Nanobody Mutations at the Surface of a Sutterellaceae Holo-[Acyl-Carrier-Protein] Synthase

The target was holo-[acyl-carrier-protein] synthase from Sutterellaceae, an enzyme that transfers the phosphopantetheine arm of coenzyme A onto acyl carrier protein. The sequence used may be one domain of it. The binder was a nanobody. All structures and all binding effects reported here were computed; none was measured in the laboratory. Residues are numbered sequentially along each chain as shown, not by an antibody scheme.

Target sequence: MIRGIGCDVVEVSRVADVLGKHGERFVERLLTENERPLYRKRKALGDSHALAFVASRWAVKEAVSKALGTGIAEDVTFQSMEVMHNAKGAPLMLFKDPLKERLMQEGLFVHVSITDEKSVVAAFAVAEQRS

Starting nanobody: QVQLVESGGGVVQPGRSLRLSCAASGSTEDIYVMGWYRQAPGKQRELVASIIIFIGRTNYADSVKGRFTISRDNSKNTMYLQMNSLKPEDTAVYYCYAMDDVPTNKNNPKIYHYWGQGTQVTVSS

In silico complex, binder last:
């Protein structure tokens, strides 16, 4: 049963603006400790790669937060969601406690899709209840 | 610590408007989300609107989209909820909400949640 859906669109230029205002503090708020090394690898390749990476993580986490019904609030935080990739390179959502435990207890599974075109990233999320 | 004080609630007729205010005080430098929740009698608390402070991104419940607008005055640490075209189903206690992250080590910031005392909004003829 689908419990919720969410989508979000992030312009890469908006990421540049936020980074200009808040610098490293913004990245620390948005990314988990496991995501930050991935960001640093992209930053080493160039600013455009870093901006695209941040835009994708922002868009996915916002889409997931909407699918879960609260937006970024309560136990749904930028730090409680982590975007990694599976062996096939598709995005894989991981969750941290207390959100992880709540999703398990509610039988909720979250599926995501990310796409980009030039200077825009779009993300979609579906929260599925299996039990 | 952060303290939140709401104001602007009241009794109004359907179709009228109200503007809620939430003043934040204390250690407000790390607040990154503010929002409004509401709870009607016998119902669960629900999110009405939120704003991510450092990026200005807003989110609205479907039931209020197009009628309510959340905004913030950065210079005063004050958040507003403009409520237009009010309906009887908007009757509830409205709570200001804030979330901050406080650096405690470089990899694991602490997340804190703050709630105001609530302000009553009653929409009735």
């Amino acid at each position: 049963m689908i419990r919720g859906i969410g989508c979000d669109v992030v312009e890469v230029s908006r990421v540049a603006d936020v980074l200009g205002k808040h610098g490293e503090r913004f990245v620390e708020r948005l990314l988990t400790e496991n995501e930050r090394p991935l960001y640093r690898k992209r930053k080493a390749l160039g600013d455009s790669h870093a901006l695209a990476f941040v835009a994708s993580r922002w868009a996915v986490k916002e889409a997931v937060s909407k699918a879960l019904g609260t937006g970024i609030a309560e136990d749904v935080t930028f730090q409680s969601m982590e975007v990694m990739h599976n062996a096939k390179g598709a995005p894989l959502m991981l969750f941290k406690d207390p959100l992880k435990e709540r999703l398990m207890q509610e039988g909720l599974f979250v599926h995501v899709s990310i796409t980009d075109e030039k200077s825009v990233v779009a993300a979609f999320a579906v929260a599925e209840q299996r039990s | 610590q952060v303290q939140l004080v709401e104001s602007g609630g009241g009794v109004v007729q359907p179709g009228r408007s109200l503007r809620l205010s939430c003043a934040a005080s204390g250690s407000t430098e790390d607040i990154y989300v503010m929002g409004w929740y509401r709870q009607a009698p016998g119902k669960q608390r629900e999110l009405v609107a939120s704003i991510i402070i450092f990026i200005g991104r807003t989110n609205y419940a479907d039931s209020v989209k197009g009628r309510f607008t959340i905004s913030r005055d950065n210079s005063k640490n004050t958040m507003y909820l403009q409520m237009n075209s009010l309906k009887p189903e908007d009757t509830a206690v409205y709570y200001c909400y804030a979330m901050d992250d406080v650096p405690t080590n470089k990899n694991n910031p602490k997340i804190y949640h703050y709630w105001g005392q609530g302000t009553q909004v009653t929409v009735s003829s």

The site on the target combined several kinds of surface. Helices supplied basic residues (R14, R25, R29, K66) and a nonpolar, largely aromatic group (V18, F26, L30, W58, F78). A loop from T70 to T77 included the acidic residues E74 and D75, and a strand contributed K96 and D97. In the starting design, binder residues F54 and I55 covered the nonpolar group, D30 and D101 paired with R25 and R29, R57 paired with D8 and E62, and Y97 reached the loop at A73 and E74. This design was the first baseline.

1. Design 1 carried the mutations Y97->A/K106->T/N107->Y, and it was predicted to bind far worse than the baseline. Binder Y97 had rested on A73 and hydrogen-bonded through its side chain to the backbone of E74. K106 had no steady contact, and N107 only grazed R36. The variant could not be placed reliably on the target, so its new contacts are unknown. Alanine has no side-chain group for hydrogen bonding, which may account for part of the loss. The baseline was unchanged.

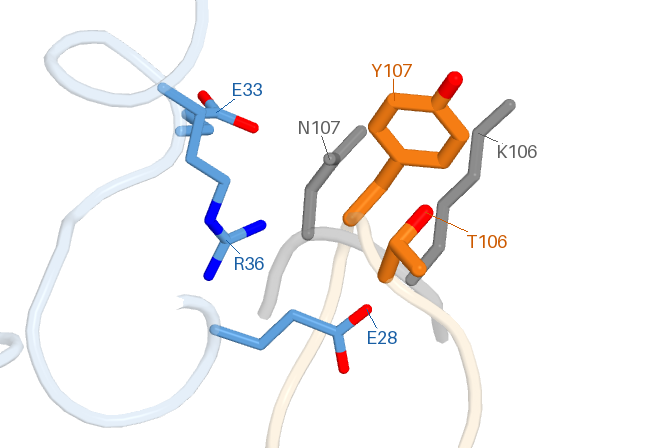
Close-up of N107->Y and K106->T, with the old side chains in gray, the new ones in orange, and target residues E28, E33 and R36 in blue. The close-ups each come from a single predicted structure, whose polar contacts are dashed; the discussion ignores those that don't recur across predictions.

2. Design 2 carried E29->D/I55->T, and its predicted binding was about level with the baseline. D29 gained a backbone hydrogen bond to R25, where E29 had only brushed R29. I55 had sat against V18 and W58; T55 touched F26 and W58 and made a backbone hydrogen bond to R14. Elsewhere, D101 lost its salt bridge and backbone hydrogen bond to R25, while M99 gained contact with A73 and E74. These polar gains and losses may have roughly cancelled. The baseline was kept.

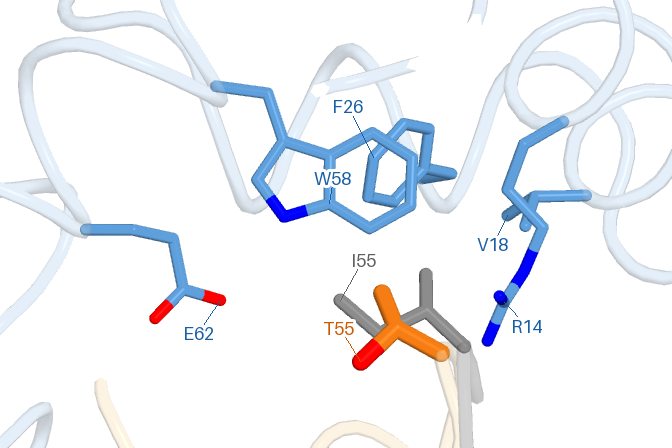
Close-up of I55->T with target residues R14, V18, F26, W58 and E62.

3. Design 3 carried R57->I/P103->E/I111->L, and the modelled interface deteriorated severely. Binder R57 had formed salt bridges with D8 and E62 and a side-chain hydrogen bond to the backbone of V9, although the like-charged R14 and K66 lay nearby. P103 had touched R25, and I111 had made slight contact with T77. No dependable pose was obtained for the variant. Isoleucine has neither charge nor hydrogen-bonding groups in its side chain, so it probably suited this polar surroundings poorly, but the other two mutations may have contributed. The baseline stayed in place.

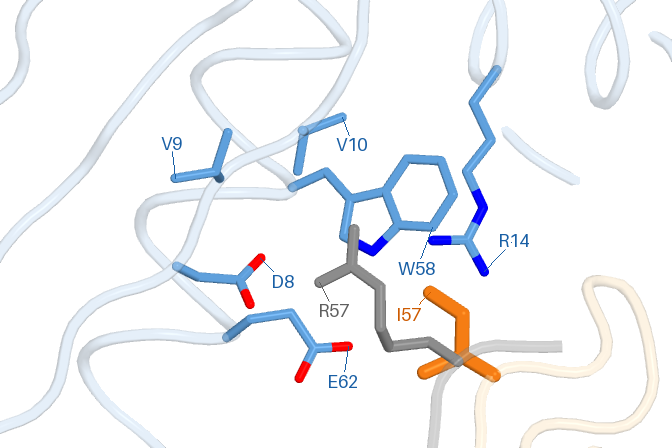
Close-up of R57->I with target residues D8, V9, V10, R14, W58 and E62.

4. Design 4 carried F54->V/I55->K/N108->Y/H113->M, and it was predicted to bind much more weakly. F54 had lain against H22, F26 and R29, with a backbone hydrogen bond to H22, and I55 had covered V18 and W58. H113 had touched E74, and N108 had scarcely met E33. The model gave no trustworthy position for the variant. Lysine would bring a positive charge to a nonpolar surface, a likely source of trouble, though four mutations changed together. The baseline was retained.

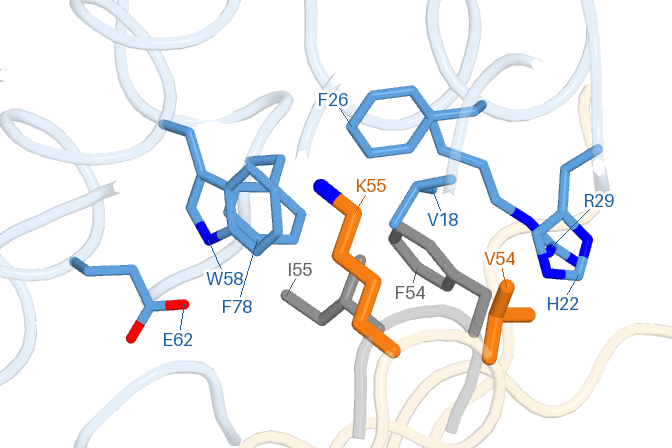
Close-up of I55->K and F54->V, with the variant laid onto the earlier design's pose and target residues V18, H22, F26, R29, W58, E62 and F78.

5. Design 5 carried F54->M/R57->S/H113->D, and these mutations were predicted to impair binding. M54 kept the backbone hydrogen bond to H22 and contact with H22 and F26, exchanging R29 for R25. S57 replaced the salt bridges of R57 with a single hydrogen bond to E62. D113 only skimmed E74, which H113 had contacted firmly, and D101 lost its salt bridge and backbone hydrogen bond to R25. Aspartate and E74 are both negative, so repulsion may have contributed, but the three mutations cannot be separated. The baseline remained as before.

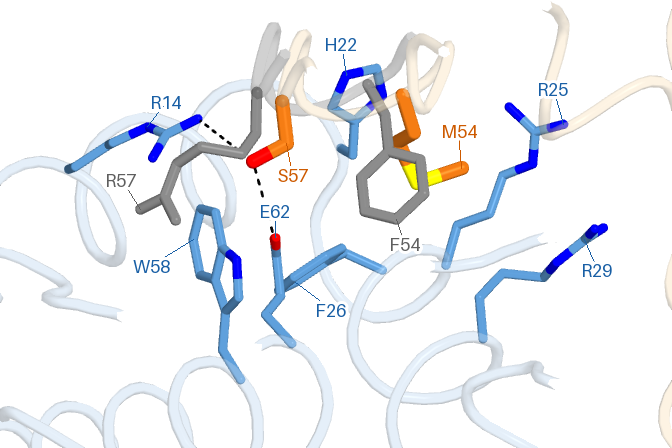
Close-up of F54->M and R57->S with target residues R14, H22, R25, F26, R29, W58 and E62.

6. Design 6 carried I31->V/P103->L, and it was predicted to bind worse. V31 lost the faint contact that I31 had made with R29. At position 103, proline had touched R25, whereas leucine lay against E28. I111 gained contact with T77, but Y97 lost A73, M99 lost I72, and D101 lost its backbone hydrogen bond to R25. Leucine cannot answer the charge of E28, which may be one small part of the result; the contacts do not settle which mutation mattered more. The baseline did not change.

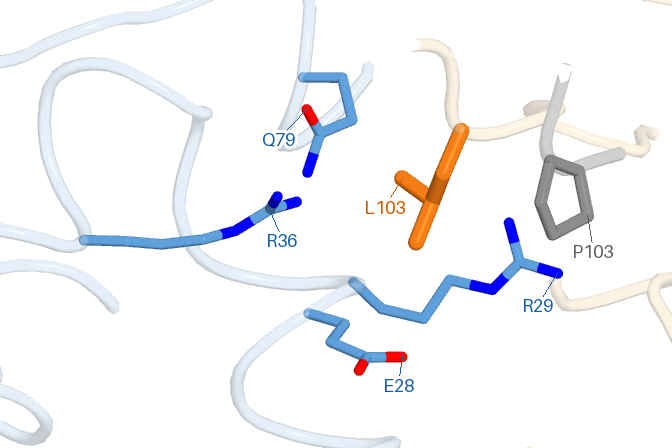
Close-up of P103->L, with the old binder laid onto the new pose and target residues E28, R29, R36 and Q79.

7. Design 7 carried V33->M/F54->M/I55->W, and the modelled interface improved. M33 rested on A73, where V33 had only grazed I72. M54 preserved the backbone hydrogen bond to H22 and the contacts with H22, F26 and R29, and added R25. W55 kept V18 and W58, added F26, and made a backbone hydrogen bond to R14. The whole pose shifted, costing the D30 salt bridge with R29 and the L47 contact with T70. The larger aromatic surface of tryptophan probably suited F26 and W58, although its share of the gain was not isolated. All three mutations were carried forward in the new baseline.

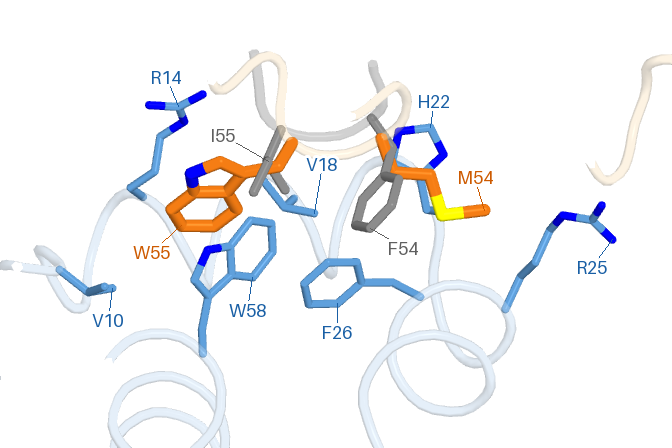
Close-up of I55->W and F54->M with target residues V10, R14, V18, H22, R25, F26 and W58.

8. Design 8 carried Y32->Q/D100->S/D101->G, and predicted binding was essentially unchanged. This was striking given the contacts lost. Y32 had covered R29, I72 and F78, whereas Q32 made only marginal contact. D100 and D101 had both formed salt bridges with R29, and D101 had also bonded to T77 and the backbone of Q79; S100 and G101 kept almost none of this. D30 moved its salt bridge from R25 to R29, which may have offset some of the lost charge pairing, but the contacts do not fully explain the result. The baseline was not replaced.

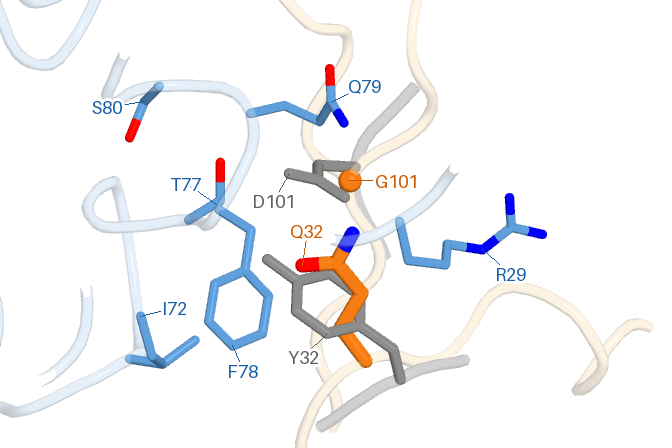
Close-up of Y32->Q and D101->G with target residues R29, I72, T77, F78, Q79 and S80.

9. Design 9 carried D30->W/Y97->N, and it was predicted to bind far more weakly. D30 had formed a salt bridge with R25 and a backbone hydrogen bond to R29, and Y97 had held the backbone of E74 through its side chain. The variant had no reliable pose. Asparagine can hydrogen-bond but is much shorter than tyrosine, so it may not have replaced Y97, while the effect of D30->W remains unresolved. The baseline stood.

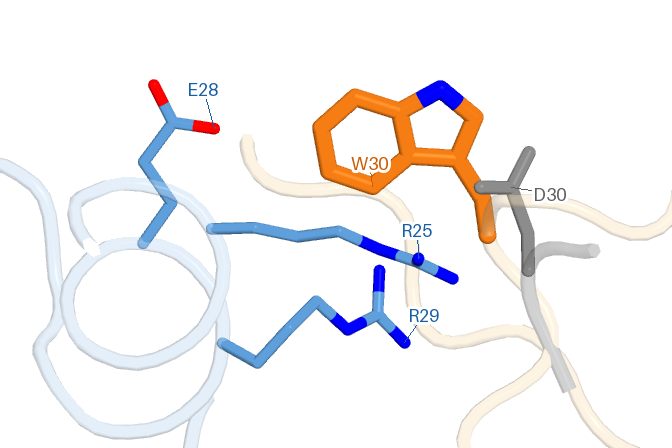
Close-up of D30->W with target residues R25, E28 and R29.

10. Design 10 carried Y32->W/Y97->L/P109->R, and the mutations were predicted to weaken binding greatly. W32 kept the contacts of Y32 with R29, I72 and F78 and added T77. L97 made no steady contact, so the hydrogen bond to the backbone of E74 disappeared. P109 had sat against Q79, S80 and K96, whereas R109 lay near the like-charged R29 and R36. Leucine's side chain cannot hydrogen-bond, a probable weakness at position 97, though R109 may also have done harm. The baseline was left as it was.

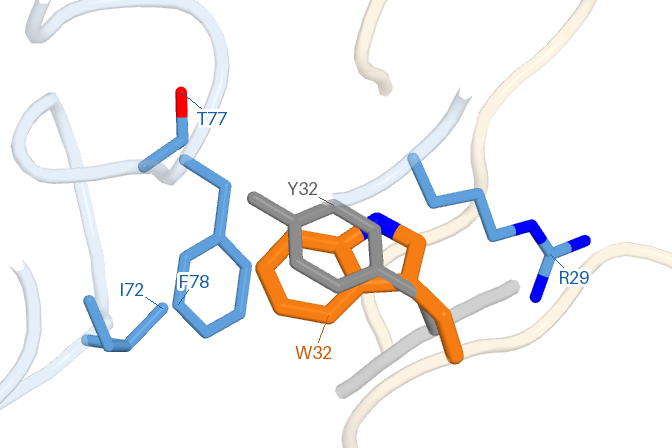
Close-up of Y32->W with target residues R29, I72, T77 and F78.

11. Design 11 carried W55->L/R57->Y, and the modelled interface worsened drastically. W55 had covered V18, F26 and W58 and made a backbone hydrogen bond to R14. R57 had paired with D8 while sitting close to K66. No confident placement was found for the variant. Leucine offers a smaller, non-aromatic surface to F26 and W58, which may have contributed, but R57->Y was not tested apart from it. The baseline was again retained.

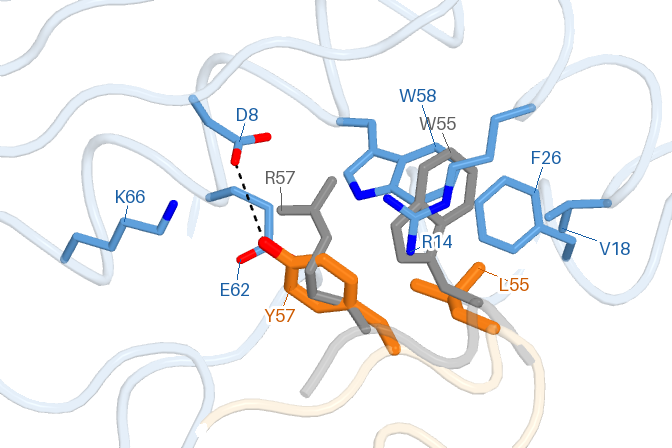
Close-up of W55->L and R57->Y with target residues D8, R14, V18, F26, W58, E62 and K66.

12. Design 12 carried W55->F/G56->L/P103->L, and it was predicted to bind about as well as the baseline. F55 kept the backbone hydrogen bond to R14 and contact with F26 and W58; it gave up V18 but reached R29, L30 and F78. L56 added a backbone hydrogen bond to R14, and L103 touched E28 and Q79. Phenylalanine's aromatic ring probably preserved much of tryptophan's role. None of the three mutations was carried forward.

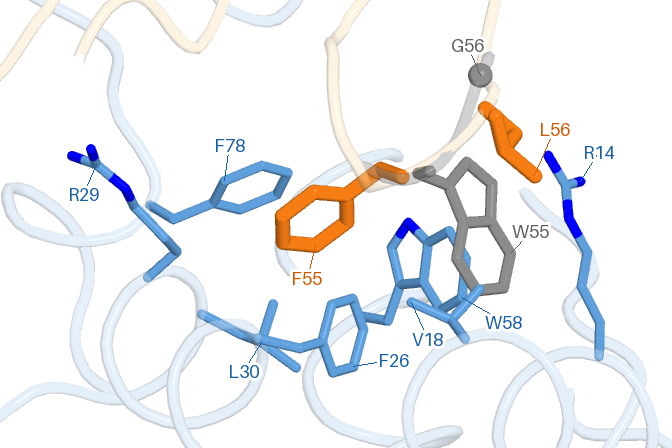
Close-up of W55->F and G56->L with target residues R14, V18, F26, R29, L30, W58 and F78.

13. Design 13 carried R57->S/D100->E/N108->S/P109->R, and it was predicted to bind more tightly. S57 had only light contact with R14, W58 and E62 in place of the salt bridge to D8, and E100 lost the pairing of D100 with R29. S108 rested on D97. R109 kept the contacts of P109 with Q79, S80 and K96 and added a backbone-to-backbone hydrogen bond with D97. N107 gained another such bond with D97, and K106 gained a backbone hydrogen bond to K96. These added polar contacts may have outweighed the lost charge pairs, but no single mutation can be credited. All four entered the new baseline.

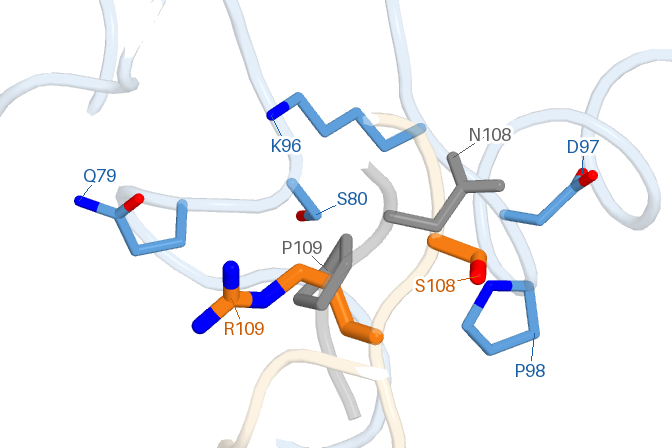
Close-up of P109->R and N108->S with target residues Q79, S80, K96, D97 and P98.

14. Design 14 carried P103->K/R109->V, and the pair was predicted to strengthen binding. K103, like P103, made no steady contact. V109 kept everything R109 had provided: contact with Q79, S80 and K96, and the backbone hydrogen bond with D97. Elsewhere, W55 gained L30, M99 gained T77, and the side chain of N59 hydrogen-bonded to the backbone of T70. Removing arginine's positive charge from beside K96 may have helped, though the two mutations were not separated. Both were kept, giving a new baseline.

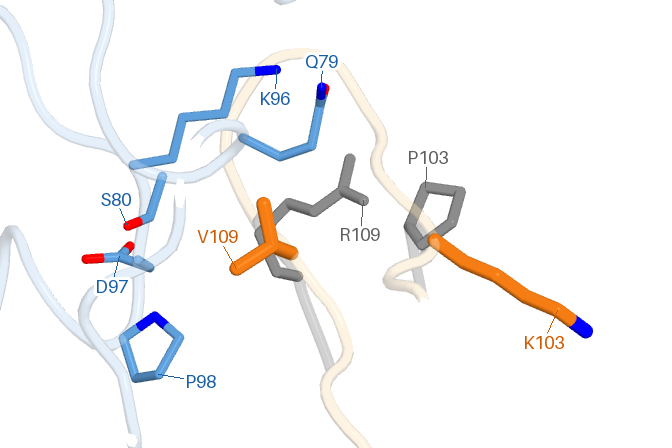
Close-up of R109->V and P103->K with target residues Q79, S80, K96, D97 and P98.

15. Design 15 carried I31->L/S57->Y/N107->D/S108->D, and it was predicted to bind far worse. Y57 exchanged the hydrogen bond of S57 to R14 for one to D8 and touched W58 and E62. D107 kept the backbone hydrogen bond with D97, but D108 placed a negative charge close to that same residue. L31 lost a marginal contact with R29, and L47 and N59 both lost T70. Repulsion between D108 and D97 is a plausible contributor, not an isolated cause. The baseline was unchanged.

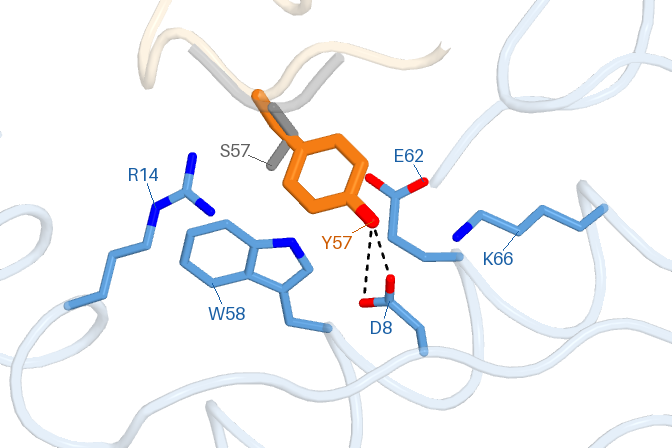
Close-up of S57->Y with target residues D8, R14, W58, E62 and K66.

The best design overall was therefore Design 14, predicted to bind far better than the starting nanobody.

Final nanobody: QVQLVESGGGVVQPGRSLRLSCAASGSTEDIYMMGWYRQAPGKQRELVASIIIMWGSTNYADSVKGRFTISRDNSKNTMYLQMNSLKPEDTAVYYCYAMEDVKTNKNSVKIYHYWGQGTQVTVSS

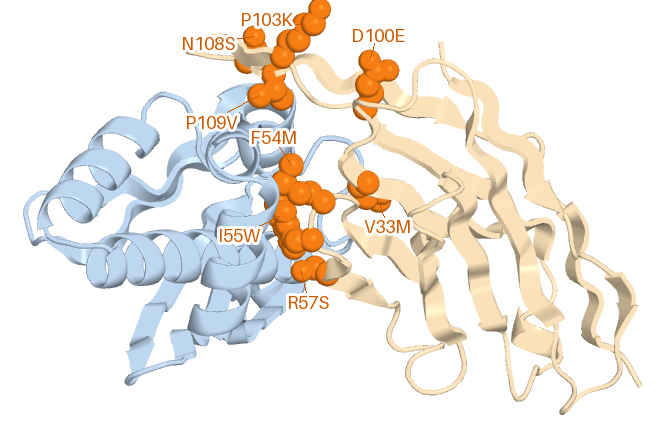
The whole final complex, with the target in pale blue, the binder in pale orange, and the side chains that differ from the starting design as orange spheres.

What the target favored

The predictions favored a broad nonpolar side chain at binder position 55, set against V18, F26, L30, W58 and F78. Tryptophan was carried forward and phenylalanine was tolerated, while lysine and leucine appeared only in much weaker designs. Position 54 favored methionine beside H22, F26 and R29, although methionine also occurred in one weaker design.

Position 97 gave the most consistent warning. Tyrosine bonded to the backbone of E74, and designs with alanine, asparagine or leucine there all fared far worse, always alongside other mutations. Keeping tyrosine is the cautious choice. Position 57 favored a small polar residue: serine appeared in one weaker and one stronger design, whereas isoleucine and tyrosine appeared only in far weaker ones.

Binder residues 107 to 109 should run along D97, with backbone hydrogen bonds from 107 and 109, a small neutral residue at 108 and a compact nonpolar one at 109. Near R29, the acid D101 and the aromatic Y32 made fitting contacts, but the neutral result of Design 8 suggests that neither is indispensable. The predictions advise against a positive charge on the nonpolar patch and against new acids beside D97 or E74, with the reservation that none of these mutations was tested alone.